Predicted effects of stepwise swaps in a nanobody against a bacterial carrier domain

The target is a carrier domain-containing protein from the bacterium Pseudoalteromonas luteoviolacea, and the sequence used here may be one domain of it. Carrier domains are small helical proteins that ferry covalently attached intermediates between the enzymes of a biosynthetic pathway. The binder is a nanobody, a single antibody domain that contacts its target mainly through three loops, CDR1 to CDR3. All structures and all effects on binding described here are computed by a structure prediction model; none is measured, so they are best read as reasonable guesses.

Target sequence: MKDIEQTVLALCQEILNLESVSLQDDFFDIGGDSLSAIKLLSRTDALYGEDALTADALFEDGRLGAVAEFITQNQTATA

Starting nanobody sequence: QVQLQESGGGLVQAGGSLKLSCTASGLTISNYLMGWFRQIARKKREFVASITRRRGTTNYLDSVKGRFIISRDDAKNTLYLQMNSLKPEDTAVYYCAAFGYYYEGGYGIGLDYWGQGTQVTVSS

A model of the two together, with the target as the first chain:
């Protein structure tokens, strides 16, 4: 979903203090580490519910588009 | 006022065990993603373990998997880290942390709290 994509981009920009990020960027390649990953998870938990994004999913595929897709699939699965 | 207070650190021989505790006041730990980090002087704080708010899903640093166990007691508002088979490489200051996010009216703010740290020293 584009709304979730934009939110993920905005969260990562804020957490990593970057001027811009793209859906093709990998969270860990653009400066993410374990602490910033935990911050991202705490925010997605608040916005989309617990386990909407998991640590395992983020470490397996950190591309921001893949992160957004993972969250999107977990939102529709609970409907 | 929010306070996270760690305890249970100390000096232990390699192969030994310690159990760290973190008691919170001013916040309810079941509302936060809780975690343990550690820091050796002049290095970044290193993630050790985390536990999620409701389901209690855990995640661990690869080098501590199978040796460390994160848990919590919501009635006591206390987070734990059981540390087994300790190695000299585990020597560090261990920090308890709480990570939350307040979101309202299109604005969001990270709510991150840290304890003072407790020293764990593992001698060879």
């Amino acid at each position: 979903m584009k709304d979730i994509e934009q939110t993920v981009l905005a969260l990562c920009q804020e957490i990593l203090n970057l001027e811009s990020v793209s859906l093709q960027d990998d969270f860990f390649d653009i400066g993410g580490d374990s602490l910033s990953a935990i911050k991202l998870l705490s925010r997605t938990d608040a916005l989309y519910g617990e386990d909407a994004l998991t640590a395992d999913a983020l470490f397996e595929d950190g591309r921001l588009g893949a992160v957004a897709e993972f969250i999107t699939q977990n939102q529709t699965a609970t409907a | 006022q929010v306070q996270l207070q760690e305890s249970g650190g100390g000096l232990v021989q390699a192969g030994g065990s310690l159990k760290l505790s973190c008691t919170a006041s001013g916040l309810t730990i079941s509302n936060y993603l809780m975690g343990w980090f550690r820091q050796i002087a002049r290095k970044k704080r290193e993630f050790v373990a985390s536990i999620t708010r409701r389901r209690g899903t855990t995640n661990y640093l690869d080098s501590v998997k199978g040796r460390f166990i994160i848990s919590r007691d919501d009635a006591k508002n206390t987070l734990y880290l059981q540390m087994n088979s300790l190695k000299p490489e585990d020597t560090a200051v261990y920090y308890c942390a709480a990570f939350g996010y307040y979101y309202e009216g299109g604005y969001g703010i990270g709510l991150d709290y840290w304890g003072q740290g407790t020293q764990v020293t593992v001698s060879s």

Residues are numbered sequentially along each chain, not by an antibody scheme. The target site combines a greasy helical surface (Leu35, Ala37, Ile38, Leu41, Ala46, Leu47, Ala55, Phe59) with charged residues around it: the acids Asp33, Asp45, Glu50 and Asp51, and the bases Lys39 and Arg43.

In the starting model, the nanobody's CDR1 residue Leu33 lies against target Ile38, Leu41 and Ser42. CDR2 faces the acidic loop: Thr52 bonds to Glu50, Arg53, Arg54 and Arg55 each offer a backbone hydrogen bond to Glu50, Arg55 also forms a salt bridge with Asp51, and Thr57 bonds to Asp51. In CDR3, Phe99 covers Leu35 and Ile38, while Tyr101 and Tyr103 reach Leu47. Framework residues Phe37, Phe47 and Trp114 add hydrophobic contact, and Lys44 pairs with Asp33. Each step below is compared with the parent, the best design so far.

Step 1. The swap is phenylalanine 99 to leucine, in CDR3. In the parent, Phe99 rests against target Leu35 and Ile38. The variant scores below the parent, which is kept. Leu99 still touches Ile38 but no longer Leu35, probably because leucine is smaller than phenylalanine and lacks its flat ring.

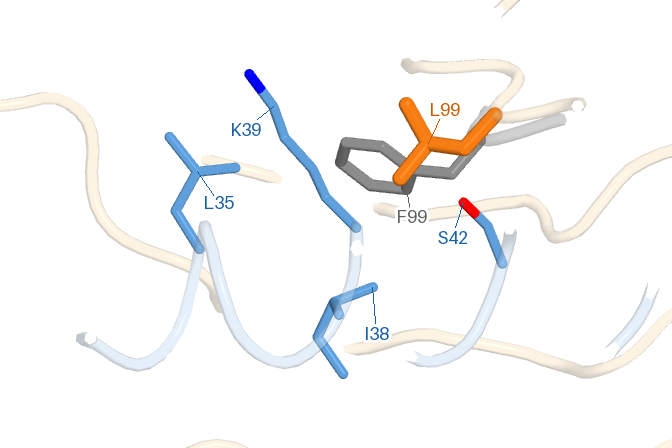
Figure 1. Close-up of phenylalanine 99 to leucine, with the old side chain gray, the new one orange and target residues Leu35, Ile38, Lys39 and Ser42 blue. In every panel, a dashed line is a polar contact in that particular model; the description keeps to bonds found in a majority of the models.

Step 2. Next door in CDR3, the swap is glycine 100 to histidine. Gly100 has no side chain and makes only marginal contact with target Ser42. Predicted binding is reduced, and the parent stands. His100 finds no lasting contact of its own, although the nanobody's Phe47 gains a backbone hydrogen bond to Ser34 and its Phe99 now touches Lys39. The added bulk seems to bring no return at this position.

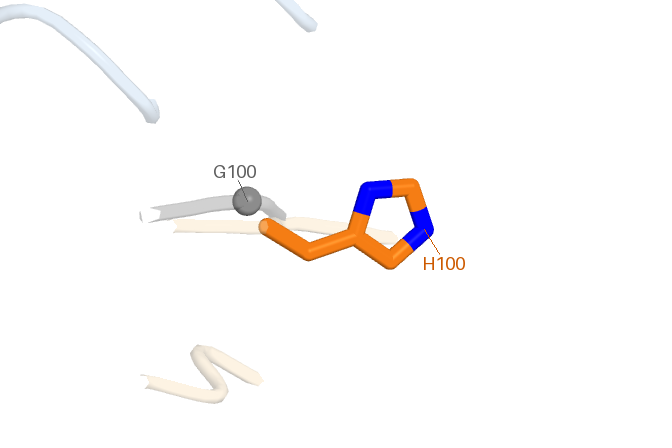
Figure 2. Close-up of glycine 100 to histidine; no target residue is close enough to be drawn.

Step 3. Two CDR3 swaps are made together: glycine 100 to phenylalanine and glycine 110 to leucine. The two glycines sit at the edge of the interface, Gly100 near target Ser42 and Gly110 near Arg43. The pair underperforms the parent in silico by a wide margin, and neither swap is carried forward. The model does not settle on a reliable pose, so no new contacts can be described. Large hydrophobic side chains may suit this polar edge poorly, but the result cannot be assigned to either one.

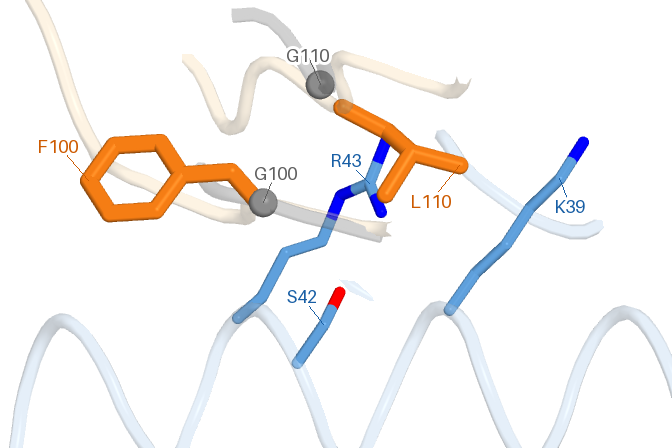
Figure 3. Close-up of glycine 100 to phenylalanine and glycine 110 to leucine, laid onto the earlier design's pose, with target residues Lys39, Ser42 and Arg43.

Step 4. Late in CDR3, aspartate 112 to tyrosine is tried alone. Asp112 lies at the fringe of the interface, lightly touching target Lys39. This swap is predicted to be strongly deleterious, and the parent is unchanged. No dependable pose emerges for the variant. A likely factor is charge: aspartate is negative and suits a lysine neighbor, whereas tyrosine is neutral as well as much larger.

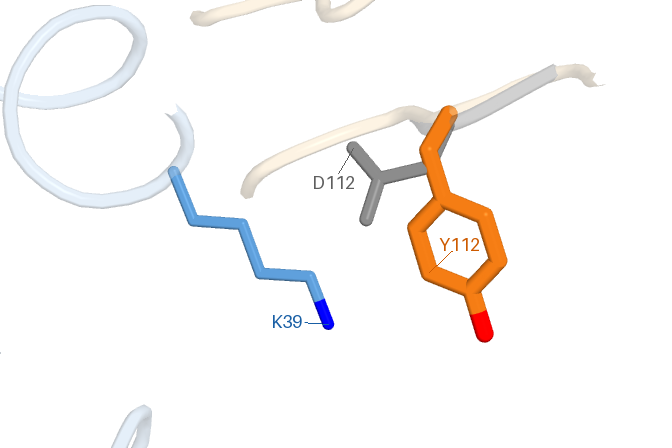
Figure 4. Close-up of aspartate 112 to tyrosine, laid onto the earlier design's pose, with target residue Lys39.

Step 5. This step pairs tyrosine 101 to serine with glycine 110 to threonine. Tyr101 spreads over target Arg43, Ala46 and Leu47; Gly110 only grazes Arg43. The double variant scores below the parent and is set aside. Ser101 hydrogen-bonds to Ser42 and still touches Arg43, but contact with Ala46 and Leu47 is gone. Thr110 rests on Lys39, and the nanobody's Tyr103 gains a hydrogen bond to Arg43, while Leu33 loses Ser42. The new polar bonds apparently do not make up for the missing aromatic surface, though the two swaps are not separated.

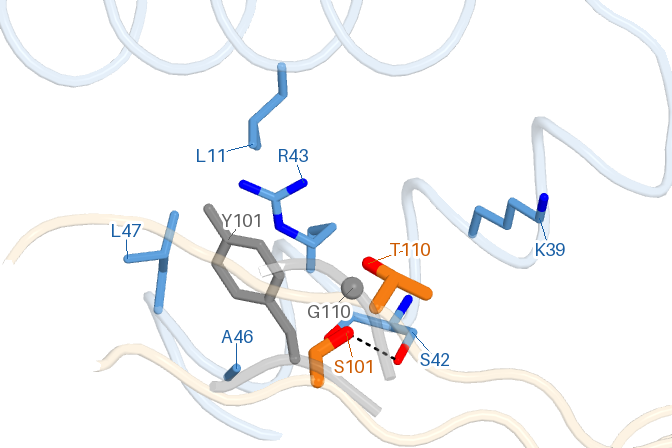
Figure 5. Close-up of tyrosine 101 to serine and glycine 110 to threonine, with target residues Leu11, Lys39, Ser42, Arg43, Ala46 and Leu47.

Step 6. Threonine 57 to serine, in CDR2, is combined with glycine 110 to serine, in CDR3. Thr57 hydrogen-bonds to target Asp51, and Gly110 sits close to Arg43 with little contact. Together they are predicted to be deleterious, so the parent remains. Yet Ser57 keeps the bond to Asp51, and Ser110 gains one to Arg43. The contacts do not explain the drop, and neither swap can be singled out.

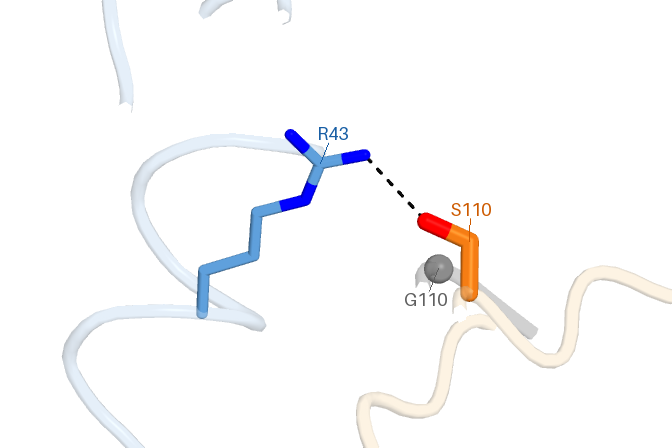
Figure 6. Close-up of glycine 110 to serine, with target residue Arg43.

Step 7. Two CDR2 swaps come together: arginine 53 to serine and asparagine 59 to tryptophan. Arg53 bonds through its side chain to the backbone of target Asp45 and through its backbone to Glu50, while Asn59 touches only Ala55. The double variant outperforms the parent in silico and becomes the new parent. Ser53 keeps the backbone bond to Glu50 and adds one from its side chain. Trp59 now covers Ser34, Ile38, Ala55 and Phe59, and Thr57 also presses against Asp51. The large aromatic ring probably suits this greasy patch, although the contribution of each swap is not isolated.

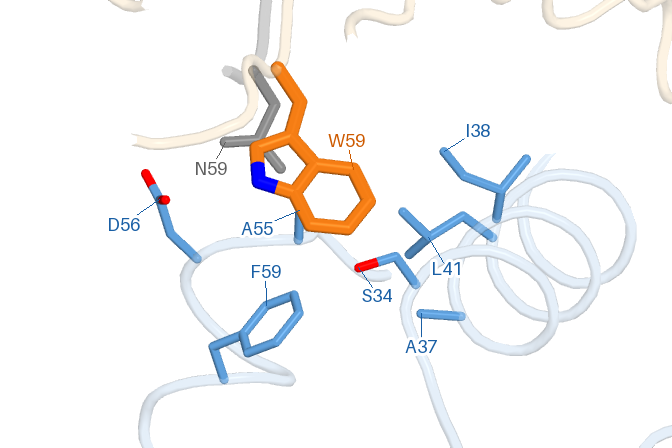
Figure 7. Close-up of asparagine 59 to tryptophan, with target residues Ser34, Ala37, Ile38, Leu41, Ala55, Asp56 and Phe59.

Step 8. On the new parent, threonine 52 becomes isoleucine. Thr52, in CDR2, both hydrogen-bonds to target Glu50 and lies against it. Predicted binding is greatly reduced, and threonine 52 is retained. The variant has no trustworthy pose. Isoleucine is similar in size to threonine but has no hydroxyl, so its side chain cannot form the bond to Glu50, which is the likeliest reason.

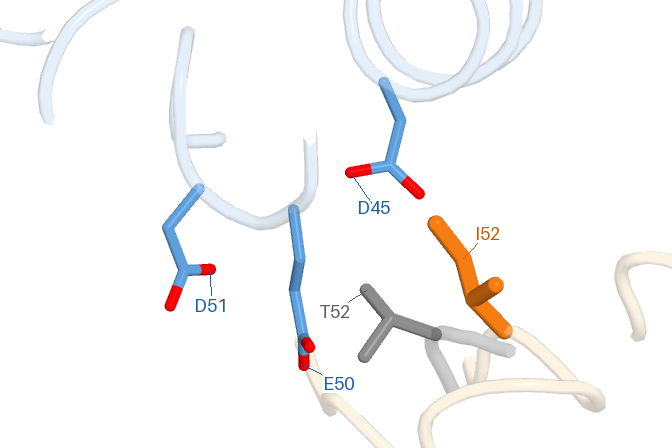
Figure 8. Close-up of threonine 52 to isoleucine, with target residues Asp45, Glu50 and Asp51.

Step 9. Threonine 52 to serine is joined by tyrosine 103 to histidine in CDR3. Thr52 bonds to target Glu50, and Tyr103 rests on Leu47. Scoring above the parent, the pair replaces it. Ser52 preserves both the hydrogen bond and the contact with Glu50, while His103 touches Ala46 as well as Leu47. Serine retains the hydroxyl that isoleucine lacks, which may explain why this position tolerates it; which swap brings the gain is unknown.

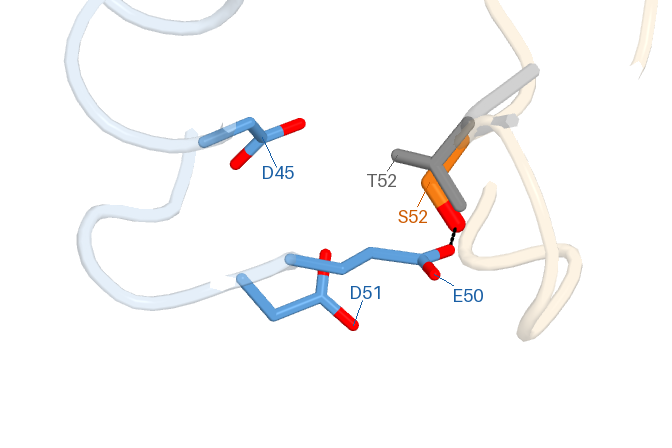
Figure 9. Close-up of threonine 52 to serine, with target residues Asp45, Glu50 and Asp51.

Step 10. Arginine 54 to glutamate, in CDR2, is tested with phenylalanine 99 to alanine, in CDR3. Arg54 gives a backbone hydrogen bond to target Glu50, and Phe99 covers Leu35 and Ile38. The combination falls far below the parent, which is kept. No reliable pose is available. Glutamate would put a negative charge near the acidic Glu50, and alanine would remove most of a hydrophobic side chain; either could contribute, and the data do not divide the loss between them.

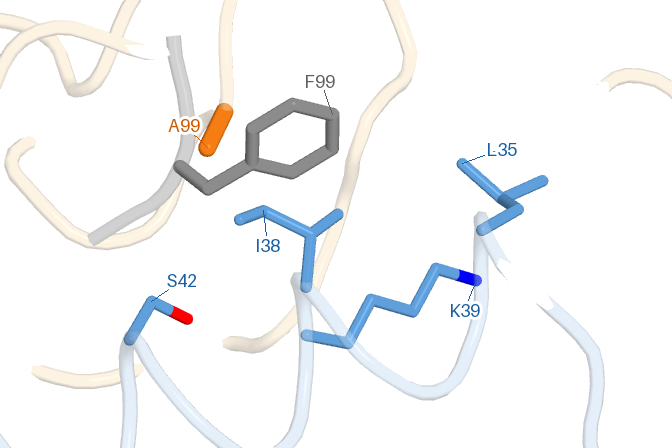
Figure 10. Close-up of phenylalanine 99 to alanine, with target residues Leu35, Ile38, Lys39 and Ser42.

Step 11. Leucine 33 to tyrosine, in CDR1, accompanies histidine 103 back to tyrosine, in CDR3. Leu33 lies against target Ile38, Leu41 and Ser42; His103 touches Ala46 and Leu47. The pair is predicted to be strongly deleterious, and both parent residues stay. On paper the contacts grow: Tyr33 adds Asp45, and Tyr103 adds a hydrogen bond to the backbone of Ala46. In CDR2, Gly56 gains a backbone bond to Glu50 as Ser53 loses its own. These changes do not account for so large a drop.

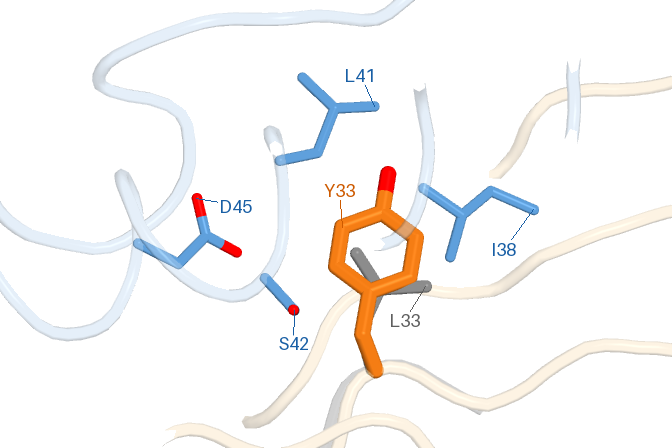
Figure 11. Close-up of leucine 33 to tyrosine, with target residues Ile38, Leu41, Ser42 and Asp45.

Step 12. Glycine 100 to lysine and aspartate 112 to glutamine are made together in CDR3. Gly100 only grazes target Ser42 and Arg43, whereas Asp112 now forms a salt bridge with Lys39. The double variant greatly underperforms the parent and is not carried forward. Again the model offers no dependable pose. Both swaps make the charge balance less favorable, since lysine brings a positive charge toward Arg43 and glutamine cannot pair ionically with Lys39. That is a plausible cause, with the shares unresolved.

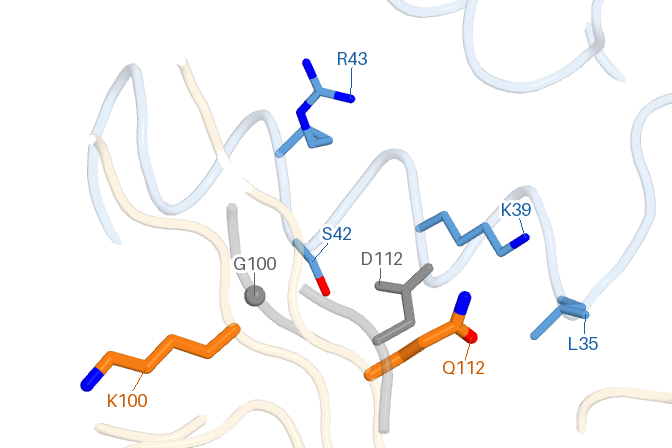
Figure 12. Close-up of glycine 100 to lysine and aspartate 112 to glutamine, with target residues Leu35, Lys39, Ser42 and Arg43.

Step 13. A single CDR2 swap, glycine 56 to leucine, is tried. Gly56 makes slight contact with target Glu50. Predicted binding falls sharply, and glycine is retained. Leu56 touches Glu50 no more than glycine did, but the effects appear elsewhere: Tyr101 loses Leu47, and His103 loses both Ala46 and Leu47. The bulkier side chain may shift how the nanobody sits, loosening CDR3.

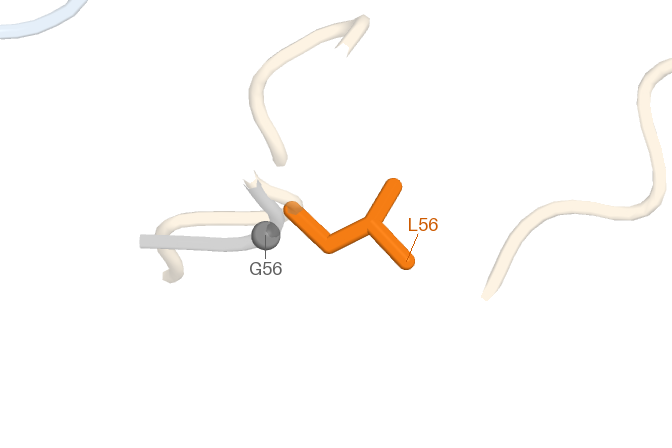
Figure 13. Close-up of glycine 56 to leucine; no target residue is close enough to be drawn.

Step 14. Glycine 110 to aspartate is made alone, in CDR3. Gly110 makes only passing contact with target Arg43. The swap is predicted to be beneficial, and the variant becomes the parent. Asp110 forms a salt bridge with Arg43, and Trp59 also reaches Ala37, while Leu33 loses Ser42. Pairing opposite charges is the likely source of the gain.

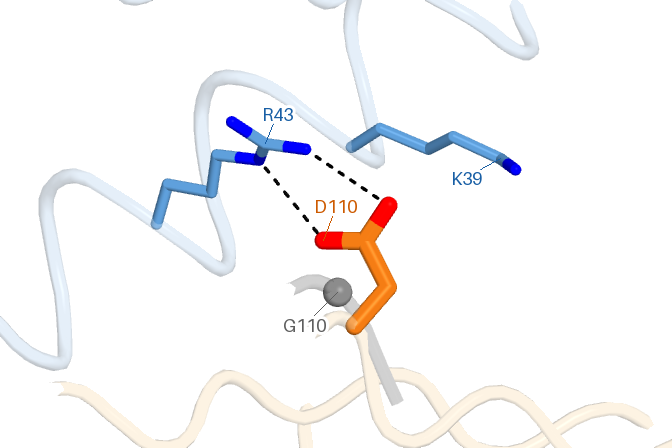
Figure 14. Close-up of glycine 110 to aspartate, with target residues Lys39 and Arg43.

Step 15. Histidine 103 to tyrosine is combined with aspartate 110 to glycine, both in CDR3. His103 touches target Leu47, and Asp110 holds the salt bridge to Arg43. This variant scores below the parent, so His103 and Asp110 remain. Tyr103 gains Ala46, including a hydrogen bond to its backbone, and Leu33 recovers Ser42, but Gly110 has no side chain to pair with Arg43. Losing that charge pair probably matters, given the benefit predicted when Asp110 was introduced alone.

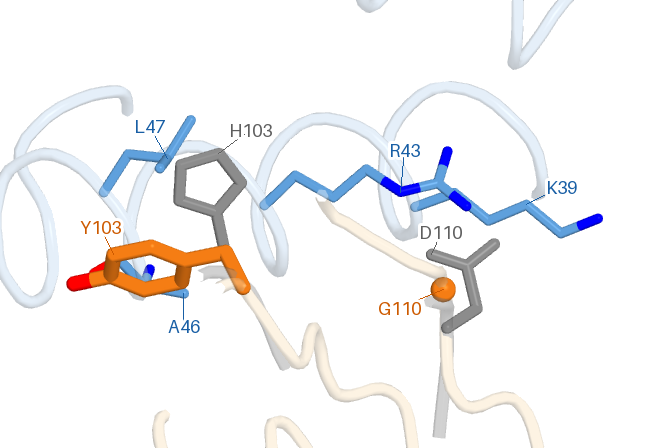
Figure 15. Close-up of histidine 103 to tyrosine and aspartate 110 to glycine, with target residues Lys39, Arg43, Ala46 and Leu47.

Step 16. In CDR2, serine 52 to arginine is paired with tryptophan 59 to asparagine. Ser52 bonds to target Glu50, and Trp59 covers Ser34, Ala37, Ile38, Ala55 and Phe59. The result is a large predicted loss, and the parent stands. Arg52 forms salt bridges with Asp45 and Asp51 and bonds to the backbone of Leu53, yet Asn59 touches only Ala55. The new charge pairs evidently do not compensate in the model, perhaps because so much hydrophobic contact disappears with tryptophan.

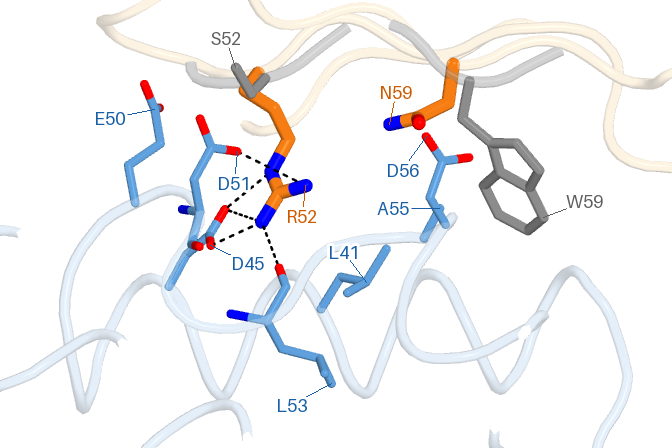
Figure 16. Close-up of serine 52 to arginine and tryptophan 59 to asparagine, with target residues Leu41, Asp45, Glu50, Asp51, Leu53, Ala55 and Asp56.

The best design overall is therefore the parent established in step 14, carrying Ser52, Ser53, Trp59, His103 and Asp110. It is predicted to bind far better than the starting nanobody, and its modelled interface is confident.

Final nanobody sequence: QVQLQESGGGLVQAGGSLKLSCTASGLTISNYLMGWFRQIARKKREFVASISSRRGTTWYLDSVKGRFIISRDDAKNTLYLQMNSLKPEDTAVYYCAAFGYYHEGGYGIDLDYWGQGTQVTVSS

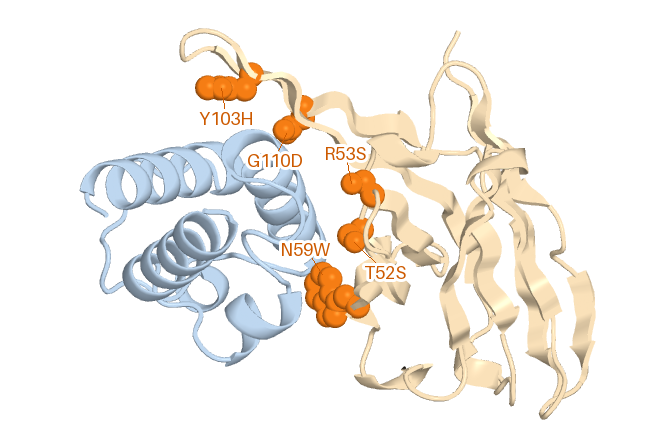
Figure 17. The whole final complex, with the target pale blue, the binder pale orange and the side chains that differ from the start shown as orange spheres.

What this target wants from a binder, as far as the predictions show, is hydrophobic cover at the center and matched charge at the edges. They favor a large aromatic at position 59 over the greasy patch around Ile38, Ala55 and Phe59, although tryptophan was only ever swapped in or out alongside another change. Phenylalanine at 99 is preferred over leucine, and probably over alanine. Tyrosine 101 appears useful against Ala46 and Leu47, with the same caution about paired swaps.

Facing the acidic loop, position 52 favors a small hydroxyl side chain that can bond to Glu50: isoleucine alone is strongly disfavored, and arginine does poorly in combination. Near the basic residues, aspartate is favored at 110 opposite Arg43, the clearest single gain, and at 112 opposite Lys39.

The predictions advise against filling glycine 100, where histidine alone is unfavorable and larger losses accompany phenylalanine and lysine, and against leucine at glycine 56. Histidine at 103 and leucine at 33 belong to the best design, but their separate value is untested. Finally, extra contacts are not a reliable guide by themselves: several variants gain bonds in the model and still score below their parent.